The target is dihydrofolate reductase from Enterobacterales, the enzyme that reduces dihydrofolate to tetrahydrofolate.

Target sequence: MISLIAAVAKNNGIGANNALPWYCSRDLKLFKQKTLGEIVVMGRKTAESLGKPLKDRFNFVLSRNPHLVPKGFSIIRDIEEVKELANLHSVYIIGGSEIYRQFVDVADRAFISHIETDAVEADTFFPMDELKAVFNRKMTINYFDELQNEPAFDHVMYWKQ

The site spans part of its beta sheet and a neighboring helix, and the binder is a 63-residue minibinder.

Starting binder sequence: MKRIRINLSPEIVNKAKKLVDKVLSDKEEFRKMAEKQLEEAFELGGKFVIDEDILEYYKKKIK

Co-folded model of the target and the binder:
Amino acid sequence: MISLIAAVAKNNGIGANNALPWYCSRDLKLFKQKTLGEIVVMGRKTAESLGKPLKDRFNFVLSRNPHLVPKGFSIIRDIEEVKELANLHSVYIIGGSEIYRQFVDVADRAFISHIETDAVEADTFFPMDELKAVFNRKMTINYFDELQNEPAFDHVMYWKQ
Amino acid sequence: MKRIRINLSPEIVNKAKKLVDKVLSDKEEFRKMAEKQLEEAFELGGKFVIDEDILEYYKKKIK
Repeated sequence: MISLIAAVAKNNGIGANNALPWYCSRDLKLFKQKTLGEIVVMGRKTAESLGKPLKDRFNFVLSRNPHLVPKGFSIIRDIEEVKELANLHSVYIIGGSEIYRQFVDVADRAFISHIETDAVEADTFFPMDELKAVFNRKMTINYFDELQNEPAFDHVMYWKQ
Repeated sequence: MKRIRINLSPEIVNKAKKLVDKVLSDKEEFRKMAEKQLEEAFELGGKFVIDEDILEYYKKKIK
């Protein structure tokens, strides 16, 4: 099964090497709980931003150029190889923008945290219009009243039926 | 149509799981994940969100 997973601002900003102005501990915990022990697939820029592989996960960089894969990550060369892994395992697409865009039409579901912030300095964006054109079903959990210094968010599972 | 935010308790989680079972009865992996999301929401202080008219419809059916 292929799932997209992302946190997006009101403007659909997802950030880049420049830090976004939000911190959301509950979203980070939800991300960890979904991906722990699973396969994660990302672009090179996302891998460079992480600095090292996510602990206790199988970390793959989707790239045609093996020389650009950071130390400690595995390479995966195309979407068809990701589909083969997804026949046997749960696979999470964790970014960035270009990688999300490549998987919108092939993913089975998406987990999107809609963060209640504007993120005006964002320079990369989630393809939300494309996602909503594909996925017509959703389940929403609201995280609002518990943490005063962190943005509220809706954690949404999207799927198609 | 208004969104209703439902505070979770162990009792309400069990009722919401029964709703999920009806809605996702033919999608086992999605059903399991929806149930996991309800458990995570209870643990992390999240609220289940549902449209008011959908809630009223299922109140009549869950009994």

At the outset, the binder's second helix lies across target helix residues K29, L30, Q33 and K34 and target sheet residues including F111, M139, I141, M157 and W159. A short binder strand pairs with the target backbone at T140 and N142. All structures and outcomes described here are computed predictions, not measurements. Each mutant is made from, and compared with, the best design so far, called the incumbent.

The first mutant is I54->F, in the binder's third helix, where the isoleucine has no lasting contact with the target. The predicted grip tightens greatly, and the mutant becomes the incumbent. F54 itself only grazes target K138, but binder V20 now meets target M139, binder V23 meets target W159, and binder D51 forms a salt bridge with target K138. The larger ring may help indirectly, by changing how the binder's helices settle against the sheet.

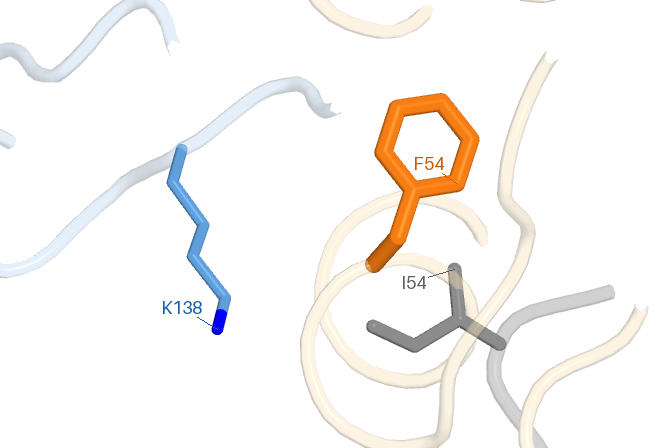
I54->F near target K138, with the old binder laid onto the new pose, the old side chain gray, the new one orange and the target blue. The close-ups each come from a single predicted structure, whose polar contacts are dashed; the discussion ignores those that don't recur across predictions.

The next mutant is E40->A + V49->I + F54->V. Binder E40 lies against target L30 and Q33 and pairs with target K34, binder V49 rests on target T140 and N142, and binder F54 grazes target K138. Computed affinity falls far below the incumbent's. I49 keeps the valine's contacts, but A40 loses the salt bridge, V54 makes no lasting contact, and binder V20 and V23 lose their hold. Positions 40 and 54 are the likelier causes, though neither is isolated.

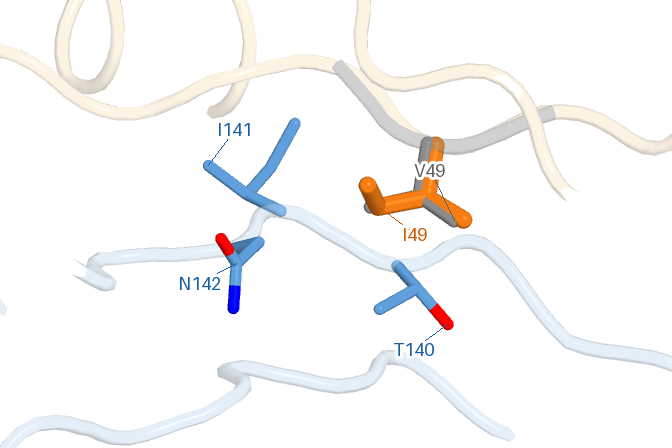
V49->I with target T140, I141 and N142.

A41->M lengthens a second-helix residue that sits against target I141. It is predicted to make a much poorer binder than the incumbent. The methionine reaches target L30 and F144 instead, the pose shifts, and binder R5 loses its hydrogen bond to target N142. Alanine probably lets the helix lie close to the sheet, in a space too tight for methionine.

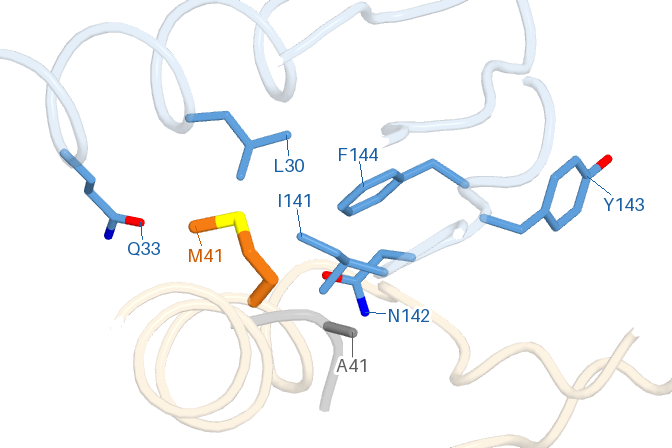
A41->M with target L30, Q33, I141 and F144 among the surrounding residues.

K47->I changes a binder strand residue whose backbone hydrogen-bonds to that of target N142. The expectation from modelling is that it weakens binding. The backbone bond survives and I47 gains contact with target F144, while binder V49 stops resting on target N142. A branched side chain may disturb the fit of the paired strands, although these small changes do not clearly explain the loss.

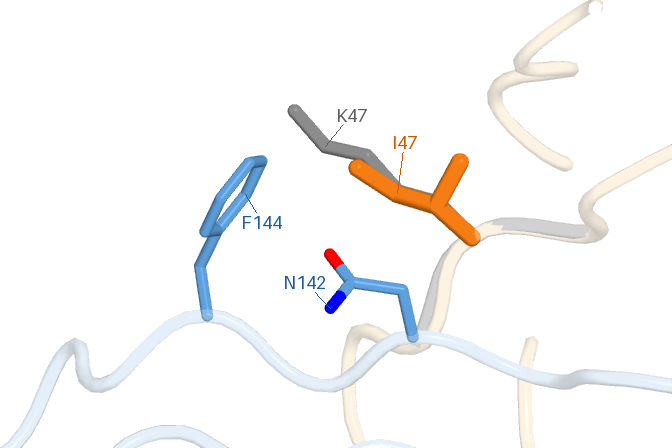
K47->I with target N142 and F144.

M33->V + L38->S + L44->K alters hydrophobic residues along the second helix. Binder M33 touches target F111 and M157, and binder L38 touches target M139. Binder L44 lies against target K29 and L30, with a backbone hydrogen bond to target R26. Binding drops sharply in the model, which cannot place the binder reliably. Loss of nonpolar surface along the helix is a plausible cause, but no single mutation can be blamed.

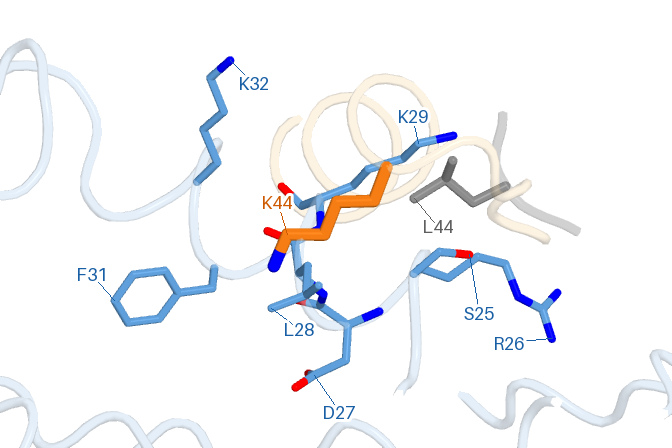
L44->K, with the mutant laid onto the earlier design's pose, near target residues including R26, K29 and K32.

Q37->M replaces a second-helix glutamine that touches target K34 and F111 and hydrogen-bonds to target H155. Following this mutation, the binder is predicted to bind more strongly, and it becomes the incumbent. M37 gives up the hydrogen bond and lies against target F111 and M157. A flexible nonpolar side chain appears to suit this hydrophobic patch better than an amide, which is costly to take out of water.

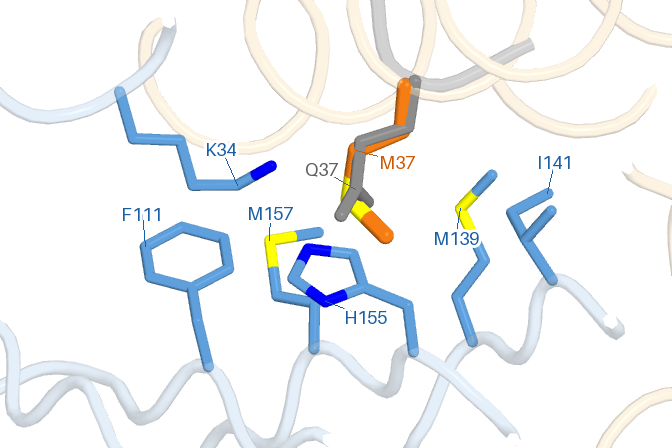
Q37->M with target K34, F111, M139, I141, H155 and M157.

The binder is next altered by D51->E, at a loop aspartate that forms a salt bridge with target K138. Its modelled grip loosens greatly. Glutamate makes the same salt bridge, so the contacts do not explain the result. The extra methylene may fit the loop poorly, and keeping the charge is evidently not enough.

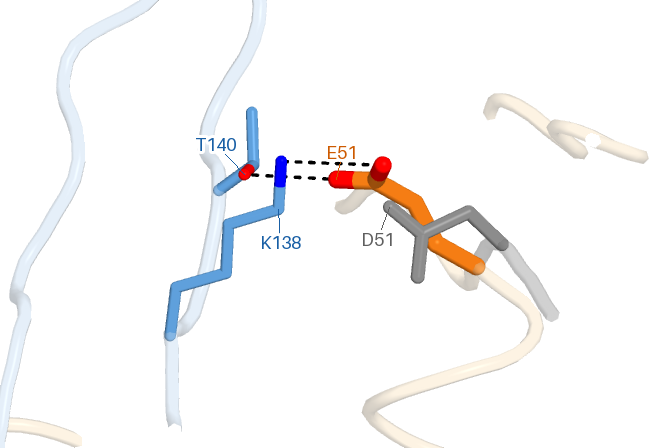
D51->E with target K138 and T140.

Mutant E43->N removes a charge from the second helix, where the glutamate only brushes target Q33. Predicted affinity roughly matches that of the incumbent, which stays. N43 has no lasting target contact, suggesting that the glutamate's light touch contributes little.

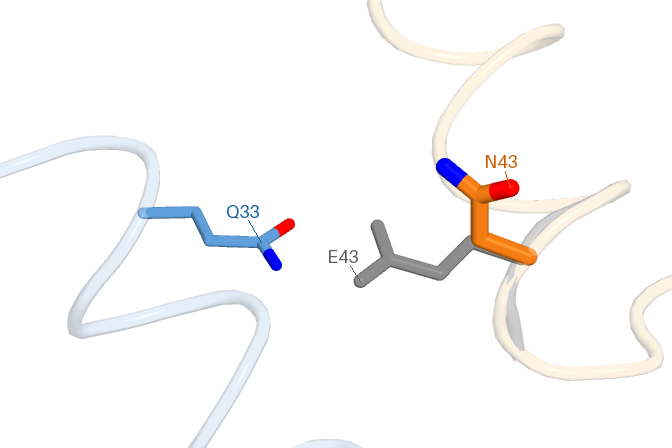
E43->N near target Q33.

R5->N shortens a binder loop residue that rests on target N142. It is predicted to leave binding about unchanged and is not carried forward. N5 still rests on that residue and also hydrogen-bonds to it, so a small neutral amide seems able to stand in for the arginine.

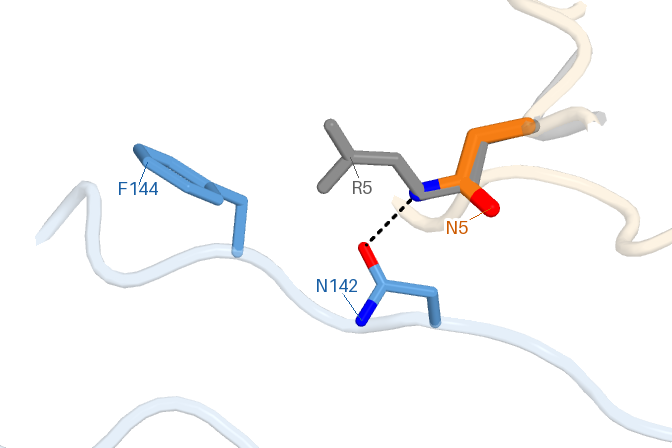
R5->N with target N142 and F144.

E35->K + K61->V + I62->F changes residues in the binder's second helix, third helix and tail, none in steady contact with the target. The combination is expected to strengthen binding, and it becomes the incumbent. The new side chains also stay off the target, but binder D51 trades its salt bridge for close contact with target K138 and hydrogen bonds to target T140, including its backbone. Binder V20 and V49 lose their packing against target M139 and N142, respectively. The benefit is presumably indirect, through the binder's own fold, and cannot be assigned to one mutation.

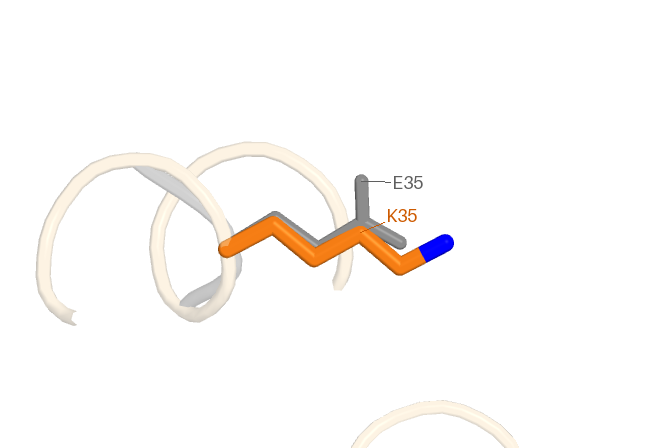
E35->K, with no target residue close enough to be drawn.

L24->Q puts an amide in the first helix, where the leucine lies against target W159. Binding drops, according to the model. Q24 only skims the tryptophan, and binder K27 loses its contact with that ring too. The broad indole face probably prefers a nonpolar neighbor.

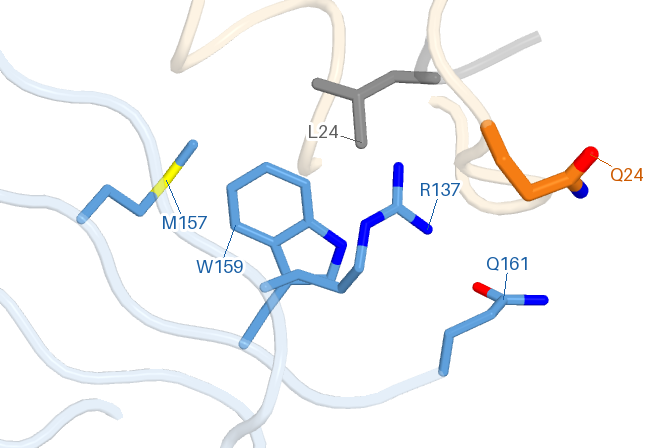
L24->Q with target R137, M157, W159 and Q161.

K35->E + F54->I + F62->I returns three binder positions to their starting residues. In the incumbent, K35 and F62 are off the interface, while F54 now rests on target M139. After these mutations, the binder is predicted to bind far more weakly. I54 has no lasting target contact, and binder D51 loses its hold on target K138 and T140. The result agrees with the earlier benefit of F54 alone, though the other reversions may contribute.

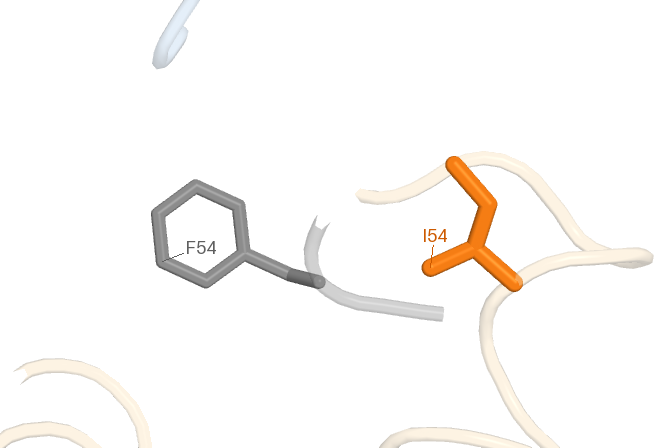
F54->I, with the old binder laid onto the new pose and no target residue close enough to be drawn.

With E43->T, the binder again loses the glutamate that brushes target Q33. Its computed grip stays about as it was, and the incumbent is retained. Threonine, like asparagine, makes no steady contact here, which supports reading position 43 as a tolerant spot at the rim.

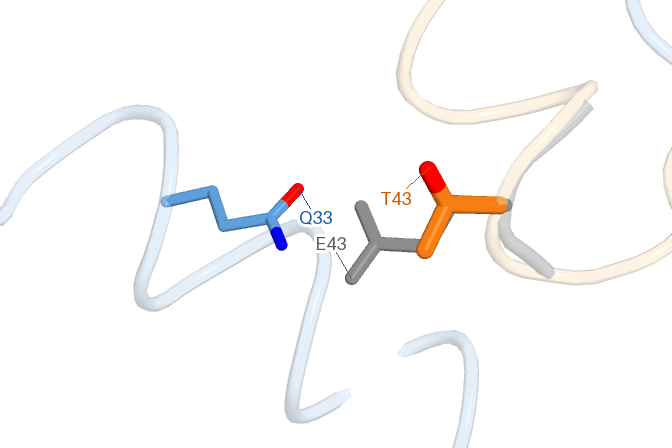
E43->T near target Q33.

Mutant F48->I replaces the binder strand's aromatic residue, which covers target M139 and I141. Predicted affinity is far lower than the incumbent's. I48 makes only glancing contact with target T140 and I141. Binder M37 and V49 pick up contacts, but binder E40 slips from target Q33 and binder D51 loses part of its hold. Isoleucine is hydrophobic too, so the ring's reach and breadth are probably what matter.

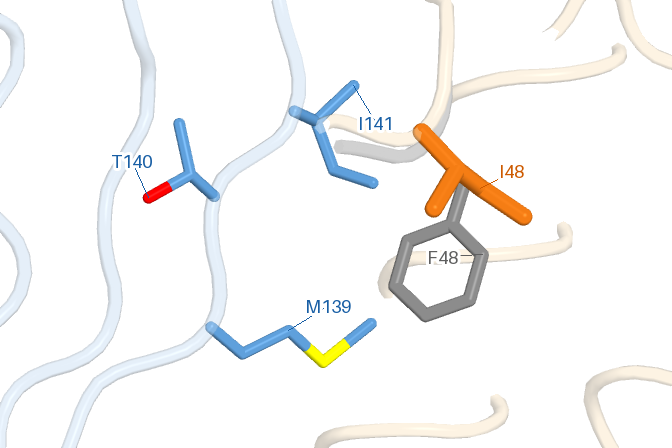
F48->I with target M139, T140 and I141.

E40->D + F48->D + D53->M changes separate parts of the interface. Binder E40 touches target L30 and Q33 and pairs with target K34, binder F48 covers target M139 and I141, and binder D53 forms a salt bridge with target R137. The prediction is a much poorer binder, with no dependable placement on the target. Given the result for F48->I, a carboxylate facing that hydrophobic patch is a likely cause, but the other mutations may add to it.

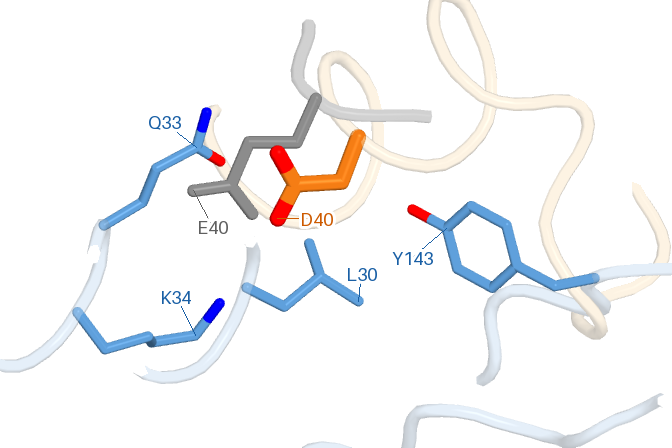
E40->D, with the mutant laid onto the earlier design's pose, near target L30, Q33, K34 and Y143.

R5->E reverses the charge of a binder residue that now hydrogen-bonds to target N142 and lies against it and target F144. Binding is expected to remain about the same, and the incumbent stands. E5 retains only a faint contact with target N142. Together with R5->N, this suggests that neither the arginine's charge nor its contacts add much.

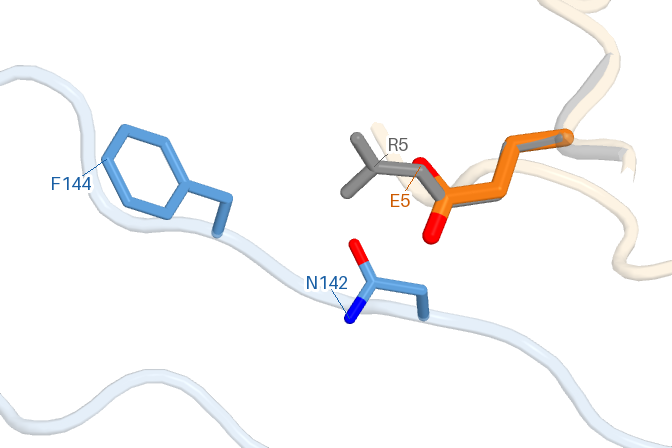
R5->E with target N142 and F144.

K27->M + L38->F + D53->W replaces binder residues that touch target W159, M139 and R137, respectively, the last through a salt bridge. Modelled binding drops. Each new residue keeps its predecessor's partner and reaches further: M27 to target Q161, F38 to target I141, and W53 to target W159 and the backbone of target K138. However, the salt bridge is gone and binder F48 comes off target M139. The added bulk may displace better interactions than it creates, though the mutations cannot be judged separately.

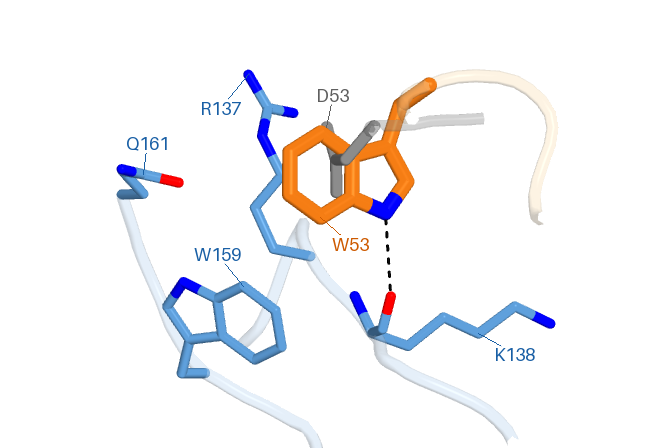
D53->W with target R137, K138, W159 and Q161.

A34->E changes a second-helix alanine that sits on target M139. With this mutation, the binder is predicted to bind much more weakly. E34 reaches target M139, M157 and W159, while binder K27, E40 and D51 lose packing against target W159, Q33 and K138, respectively. Other contacts appear, but forcing a larger, charged side chain among nonpolar ones probably costs more than they return.

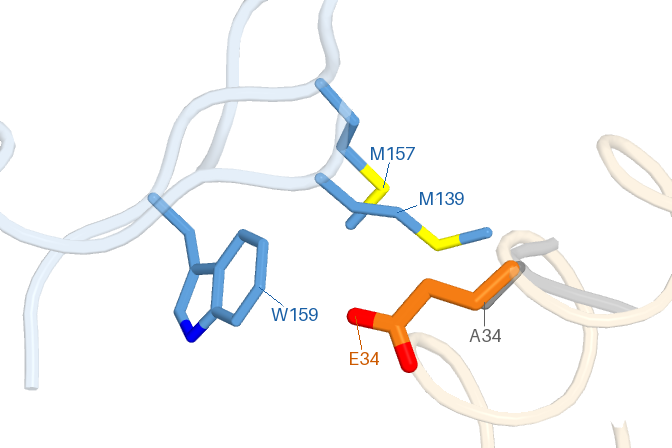
A34->E with target M139, M157 and W159.

The best design overall is the last incumbent, E35->K + Q37->M + I54->F + K61->V + I62->F. It is predicted to bind far better than the starting binder, and its interface is modelled with confidence.

Final binder sequence: MKRIRINLSPEIVNKAKKLVDKVLSDKEEFRKMAKKMLEEAFELGGKFVIDEDFLEYYKKVFK

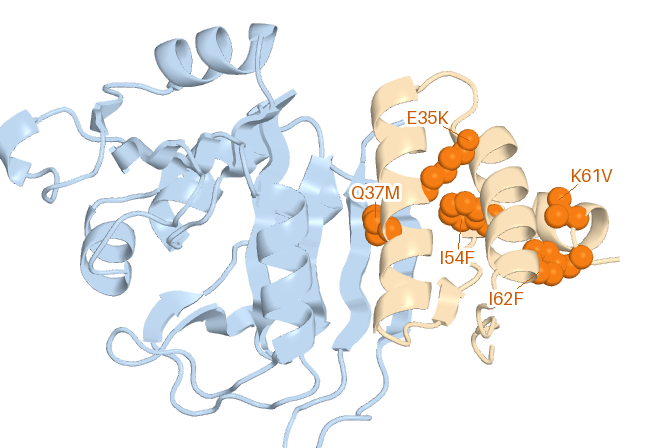
The whole final complex, with the target pale blue, the binder pale orange and the side chains that differ from the start as orange spheres.

The predictions favor a closely fitted nonpolar surface over target F111, M139, I141, M157 and W159. On the binder, single mutations support phenylalanine at 48 and 54, methionine at 37, leucine at 24 and a small residue such as alanine at 34 and 41. Binder M33, L38 and L44 extend this surface, but are tested only in combinations, and binder F30 is untested. The binder's K35, V61 and F62 help as a group without touching the target.

Around this core, the favored design pairs the backbone of binder K47 and V49 with target N142 and T140, and does better with lysine than isoleucine at 47 and with aspartate than glutamate at 51. It also keeps salt bridges from binder E40 to target K34 and from binder D53 to target R137, although neither is tested alone. Binder positions 5 and 43 tolerate the polar replacements tried. The predictions argue against polar or charged groups facing the hydrophobic sheet, long side chains at the two alanines, and smaller residues at binder F48 or F54. Extra contacts alone are no sign of improvement, especially when they come at the expense of the existing fit.